# Swapping residues in an antibody Fv against a Bacteroidota thiol-disulfide isomerase

A tryptophan just ahead of a closely spaced cysteine pair was the landmark of this site on a Bacteroidota thiol-disulfide isomerase. The site also took in neighboring loops and a helix carrying both lysines and aspartates.

Target sequence: MKVLLIALSCLWTFTTPVWETDFEKARQTAVNNHHLILLNFSGSDWCGPCIRLKNEFFNNTAFLTFADQQLVLLNADFPRSKKNQLSKEQQKRNDSLADKYNPEGHFPYTLLLDENGKVLKTWEGIPNTTPEGFVDQLKNTFHATGK

Starting Fv: VH: EVQLVESGGGLIQPGGSLRLSCVVSGFTVSNFWMSWIRQAPGKGLEWVSVIDQEGGTLYADSVKGRFTISRDSSQNTLYLQMNSLRAEDTAVYYCARIGPRAPAWGQGTLVTVSS VL: DIQMTQSPSPLSASVGDRVTITCQASQDITYRLNWYQQKPGKAPKLLIHDADTLAAGVPSRFSGSGSGTDFTFTISSLQPEDIATYYCQQDLEYPITFGGGTKVEIK

Nothing was measured in a lab: all structures and outcomes were computed predictions. Binder residues carry H: or L: for the heavy or light chain, and target residues have no prefix. Numbering is sequential along each chain, with no antibody scheme. Each trial was built on and compared with the best design so far, the parent.

## Trial 1: L:Y31G

With L:Y31G, the Fv was predicted to rank alongside the parent as a binder, and the swap was not kept. The CDR-L1 tyrosine had rested against Q85, K88 and Q91, hydrogen bonding to Q91 and the L86 backbone. Glycine held no lasting contact, and the bonds from L:T30 to Q85 and L:D50 to K88 also went. The contacts did not explain why this cost so little.

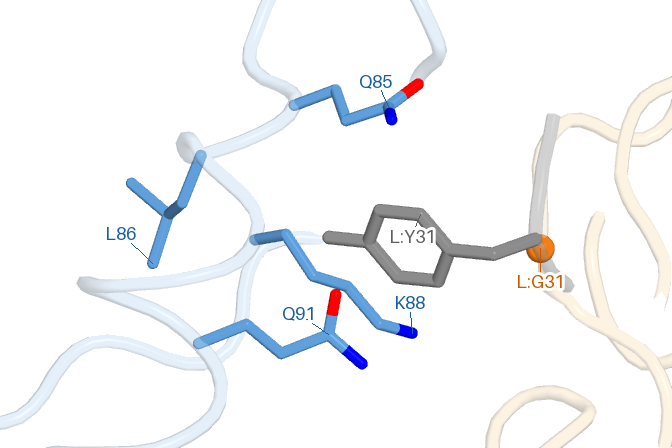
L:Y31G near Q85, L86, K88 and Q91, with the old side chain gray, the new one orange and target residues blue. These views use one predicted model apiece and draw its polar contacts as dashes; the description keeps to bonds found in a majority of the models.

## Trial 2: L:D52Q

Against the parent, L:D52Q was predicted to leave a far poorer binder, and it was dropped. The CDR-L2 aspartate had formed a salt bridge with K88 on the helix. With neutral glutamine, the Fv could not be placed reliably on the target, so the lost charge pair was a plausible cause that no structure confirmed.

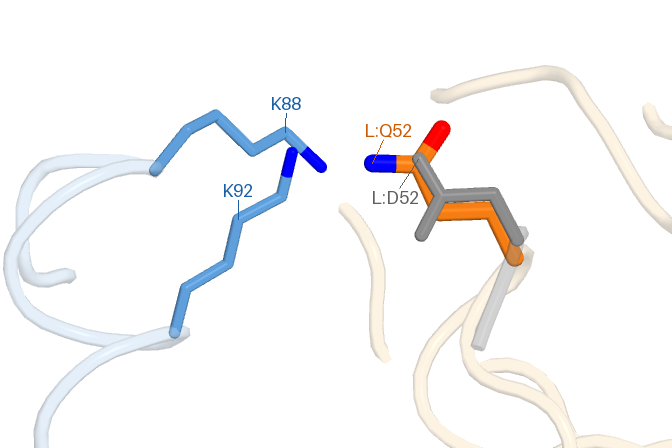
L:D52Q with target K88 and K92.

## Trial 3: L:T53S

The predicted effect of L:T53S was favorable for binding, and the variant became the parent. Threonine at this CDR-L2 position had made no consistent contact, while serine just grazed Q91 and D95. Removing the methyl may have let the hydroxyl settle more easily beside the helix, though such faint contacts offered little evidence.

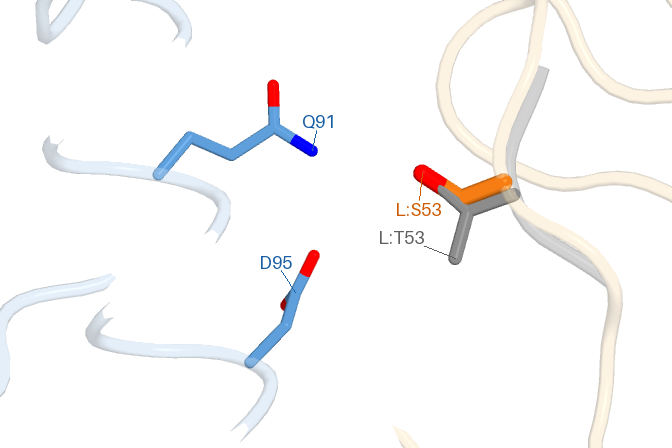
L:T53S with target Q91 and D95.

## Trial 4: H:N31K

Introducing H:N31K gave no real shift in predicted binding, so the parent stayed. Both asparagine and lysine only brushed F107 and E124 from CDR-H1. Lysine could in principle pair with E124, but no salt bridge formed.

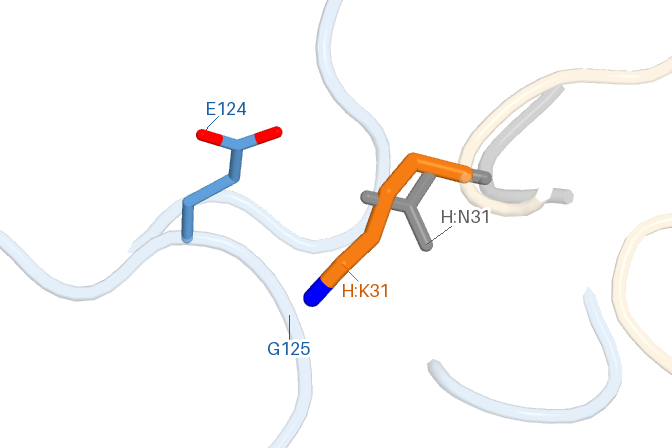
H:N31K with target E124 and G125.

## Trial 5: L:T30V

The L:T30V variant was expected to be better able to bind the target, and it was carried forward. Valine kept threonine's packing against K82 and Q85 from CDR-L1 but gave up its hydrogen bond to Q85. L:L92 also reached Q85, and L:D50 no longer sat close to the like-charged D95. A similarly shaped nonpolar group probably suited the carbon stems of K82 and Q85.

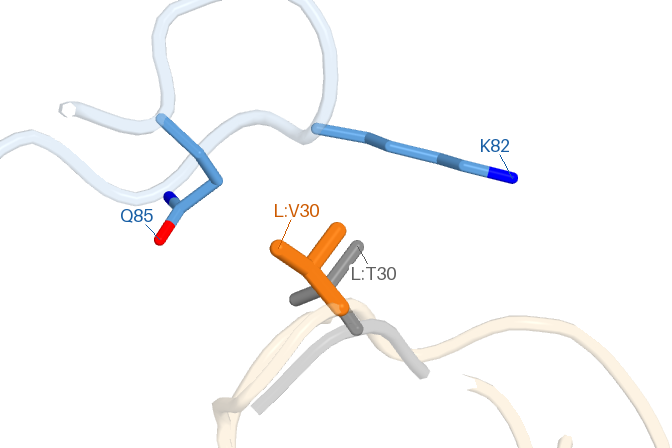
L:T30V with target K82 and Q85.

## Trial 6: L:R32Y

With L:R32Y, predicted binding ranked far below the parent's, and arginine stayed. This CDR-L1 residue had hydrogen bonded to the backbone of P79 and R80 and leaned on Q85. Tyrosine kept the P79 bond but merely packed against R80. Although L:D91 gained a salt bridge to R80, packing was lost between H:W33 and R80, H:R101 and F107, and L:D28 and K82. The rigid ring apparently disturbed the fit of both chains.

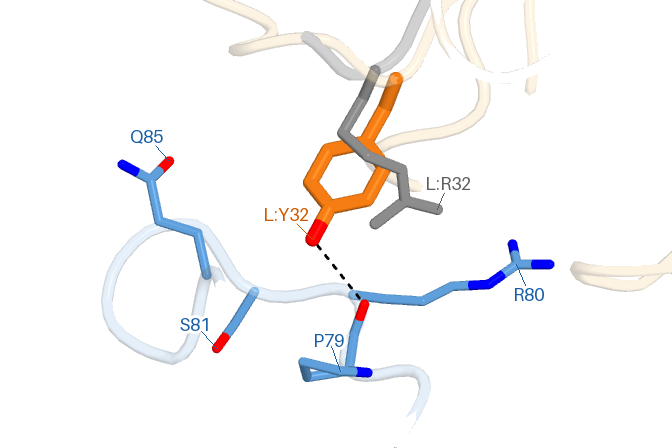
L:R32Y with target P79, R80, S81 and Q85.

## Trial 7: H:E54D and H:G99S

Against the parent, H:E54D with H:G99S was predicted to make a better binder, and both were kept. In CDR-H2, the shorter aspartate preserved the salt bridge to R52 but let go of G48 and P49. In CDR-H3, where glycine had made no stable contact, serine lay against G105 and hydrogen bonded to its backbone.

H:R101 traded packing against F107 for D95, while H:A102 eased off E104 and L:D50 lost a bond to Q91. The serine's new bond was an attractive explanation, but this trial alone could not separate the swaps.

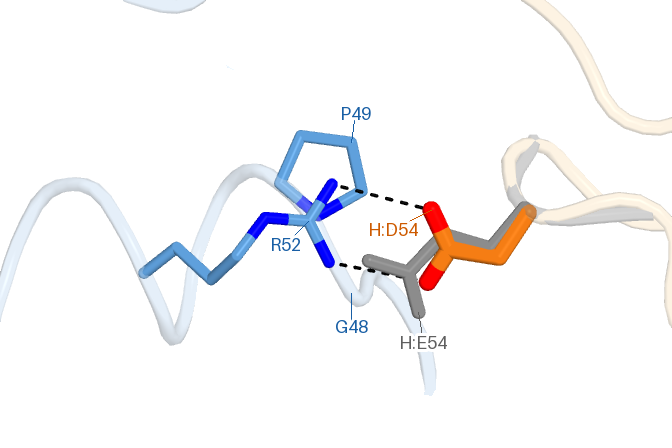
H:E54D with target G48, P49 and R52.

## Trial 8: L:L92F

The computed effect of L:L92F was strongly unfavorable for binding, and it was discarded. Both side chains packed against K82 from CDR-L3. Elsewhere, L:D91 gained a backbone bond to R80, but H:W33 left R80, H:S99 lost G105, and L:D50 approached D95. The larger ring may have nudged the whole Fv out of position.

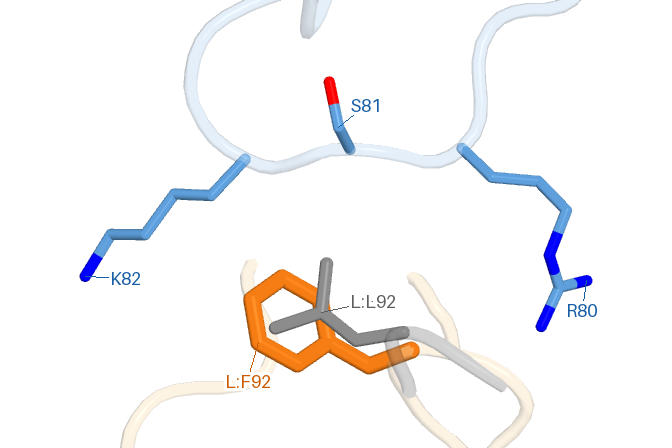
L:L92F with target R80, S81 and K82.

## Trial 9: L:S53Y

Introducing L:S53Y left modelled binding about where it was, so serine remained. By now the serine hydrogen bonded to Q91. Tyrosine instead reached along the helix to lie against K92 and D95 and bond to D99, while L:D50 came near D95. The new contacts may simply have balanced the lost bond and added repulsion. Tyrosine's acceptance also argued against small size as the reason serine had beaten threonine.

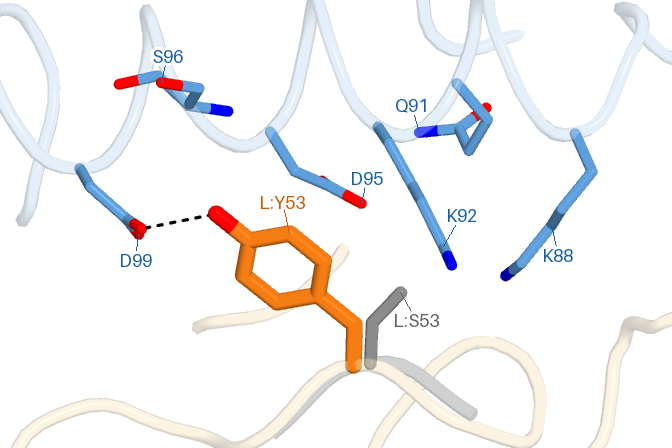
L:S53Y with target Q91, K92, D95 and D99.

## Trial 10: H:P100M

The H:P100M variant was predicted to be less able to bind, and it was set aside. The CDR-H3 proline had nestled against W46, the landmark tryptophan, along with F78 and F107. Methionine held only F78, and H:R97 and H:S99 lost their bonds to the backbone of E104 and G105. Proline's compact ring probably both fitted the aromatic cluster and shaped the loop for its neighbors.

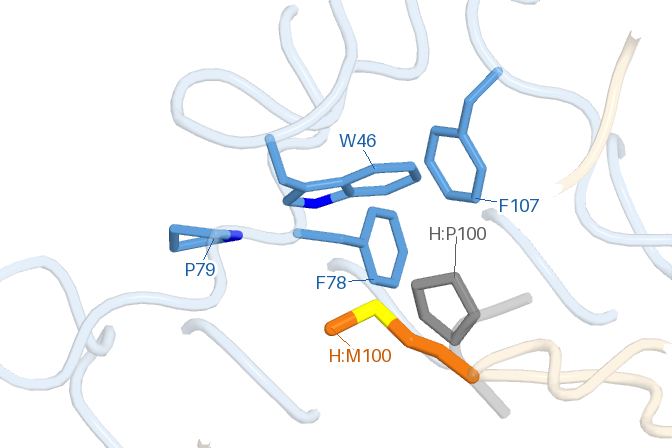
H:P100M with target W46, F78, P79 and F107.

## Trial 11: H:F32H and H:W33Y

With H:F32H and H:W33Y, the Fv was expected to rank far below the parent as a binder, and neither CDR-H1 swap was kept. Histidine retained the packing against H106 and added a hydrogen bond to it. Tyrosine stayed against W46 and bonded to its backbone but lost tryptophan's contact with R80, which L:Y94 picked up. The polar bonds may have been poor compensation for lost nonpolar surface, though neither swap could be blamed alone.

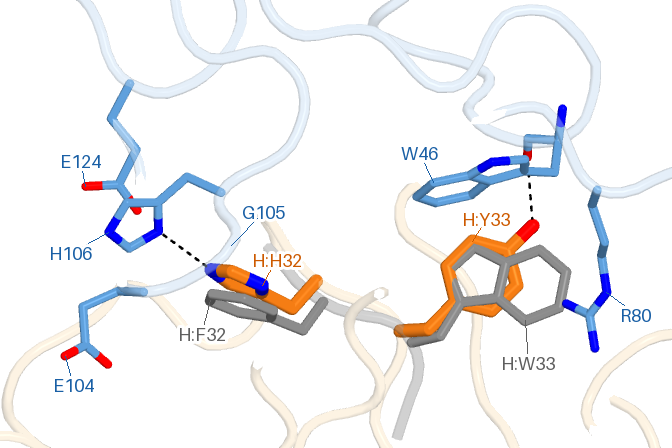
H:F32H and H:W33Y with target W46, R80 and H106.

## Trial 12: H:D54E

Against the parent, H:D54E was predicted to leave the binder essentially unchanged, so aspartate stayed. Glutamate regained G48 and P49, and either acid paired with R52. Because this reversal left H:S99 in place, it pointed to H:G99S as the source of the gain in trial 7.

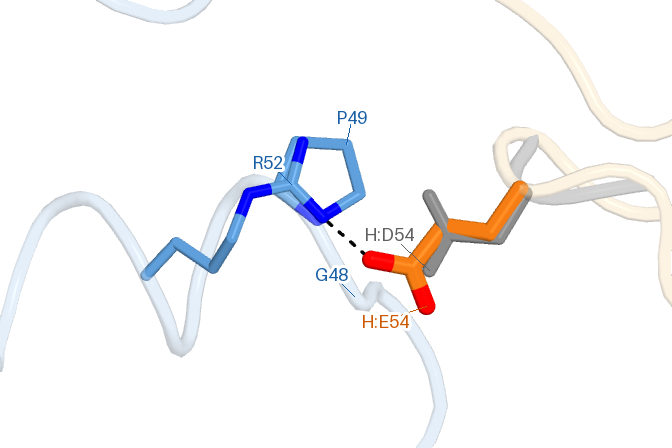
H:D54E with target G48, P49 and R52.

## Trial 13: H:A102P

For H:A102P, the modelled effect on binding was strongly unfavorable, and the parent stood. Alanine in CDR-H3 had only skimmed P103, E104 and G105, whereas proline pressed against P103 and E104. Despite some new contacts elsewhere, the salt bridges from H:R97 to E104 and H:D54 to R52 broke, as did the bond from H:Q53 to the F107 backbone. Proline's bulk or backbone constraint may have reseated the heavy chain.

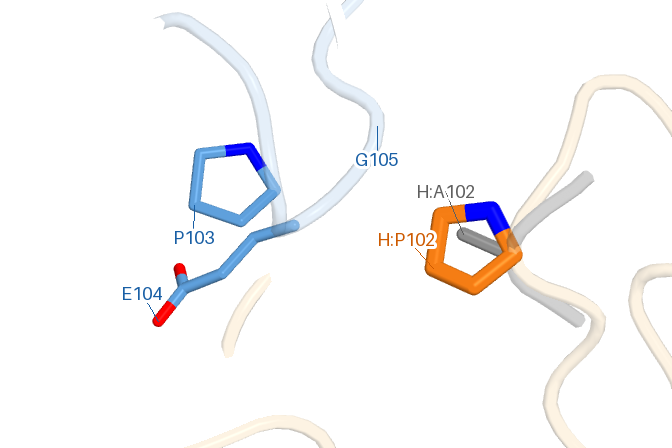
H:A102P with target P103, E104 and G105.

## Trial 14: L:R32E

Introducing L:R32E brought a decline in predicted binding, and it was rejected. Glutamate stayed against Q85 and hydrogen bonded to it, but the bonds to the P79 and R80 backbone vanished, and H:S99 lost G105. A carboxylate cannot donate hydrogen bonds to backbone carbonyls. Together with the tyrosine result, this suggested that the loop called for arginine's broad donor group.

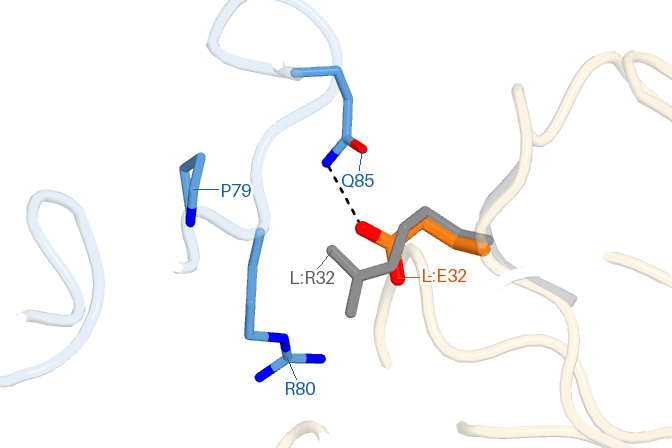
L:R32E with target P79, R80 and Q85.

## Trial 15: L:D50G

The L:D50G variant was expected to be about as able to bind as the parent, and it was not adopted. Glycine lost the packing against Q91 but kept this CDR-L2 position's backbone bond to K88, which needs no side chain. L:R32 gained packing against R80 while L:Y31 lost its packing against L86. The aspartate side chain seemed to add little overall.

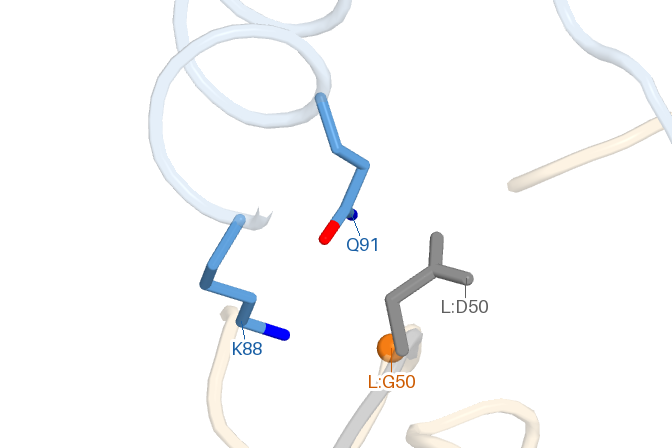
L:D50G with target K88 and Q91.

## Trial 16: H:S99N and H:A102H

With H:S99N and H:A102H, computed binding ranked below the parent's, and both were dropped. Asparagine kept serine's bond to the G105 backbone but not its packing. Histidine, much larger than alanine, covered P103, E104 and G105 and bonded to the P103 backbone, while H:R97 lost its salt bridge and hydrogen bond to E104. Crowding may have displaced that arginine, but the swaps were not tested separately.

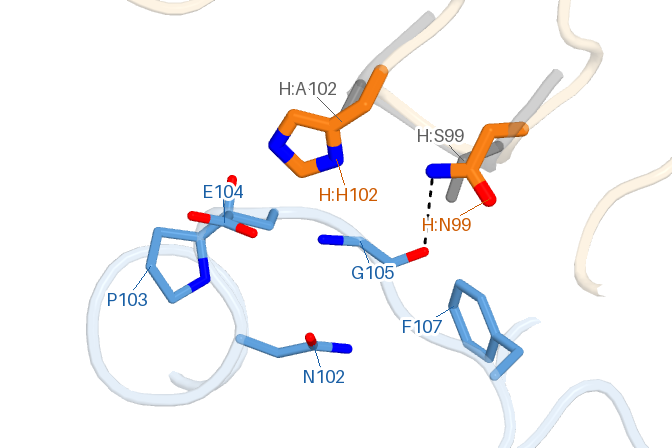
H:S99N and H:A102H with target P103, E104, G105 and F107.

## The resulting Fv

The best design came from trial 7 and carried L:T30V, L:T53S, H:E54D and H:G99S. It was predicted to bind far better than the start, with a confidently modelled interface.

Final Fv: VH: EVQLVESGGGLIQPGGSLRLSCVVSGFTVSNFWMSWIRQAPGKGLEWVSVIDQDGGTLYADSVKGRFTISRDSSQNTLYLQMNSLRAEDTAVYYCARISPRAPAWGQGTLVTVSS VL: DIQMTQSPSPLSASVGDRVTITCQASQDIVYRLNWYQQKPGKAPKLLIHDADSLAAGVPSRFSGSGSGTDFTFTISSLQPEDIATYYCQQDLEYPITFGGGTKVEIK

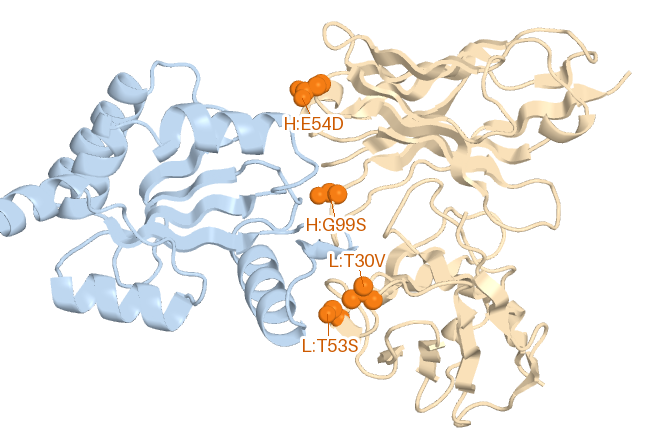
The whole final complex, with the target pale blue, the binder pale orange and side chains that differ from the start as orange spheres.

## What this target wanted from a binder

On the heavy chain, the predictions favored proline at H:100 against W46, F78 and F107, serine at H:99 for the G105 backbone, and a small alanine at H:102. They preferred H:F32 and H:W33, as a pair, against H106, W46 and R80. Either acid served at H:54 opposite R52. H:R97 paired with E104 and H:R101 with D95 and D99, though neither arginine was swapped.

On the light chain, they favored arginine at L:32 for the P79 and R80 backbone, aspartate at L:52 facing K88 and K92, and modest aliphatic side chains at L:30 and L:92 against K82. Serine or tyrosine suited L:53, while L:31 and L:50 each tolerated glycine.

The predictions argued against neutralizing L:D52, replacing L:R32 or H:P100, and putting phenylalanine at L:92 or proline at H:102. Extra local contacts often came with losses elsewhere, so the favored designs were those that preserved the salt bridges and backbone hydrogen bonds across the whole site.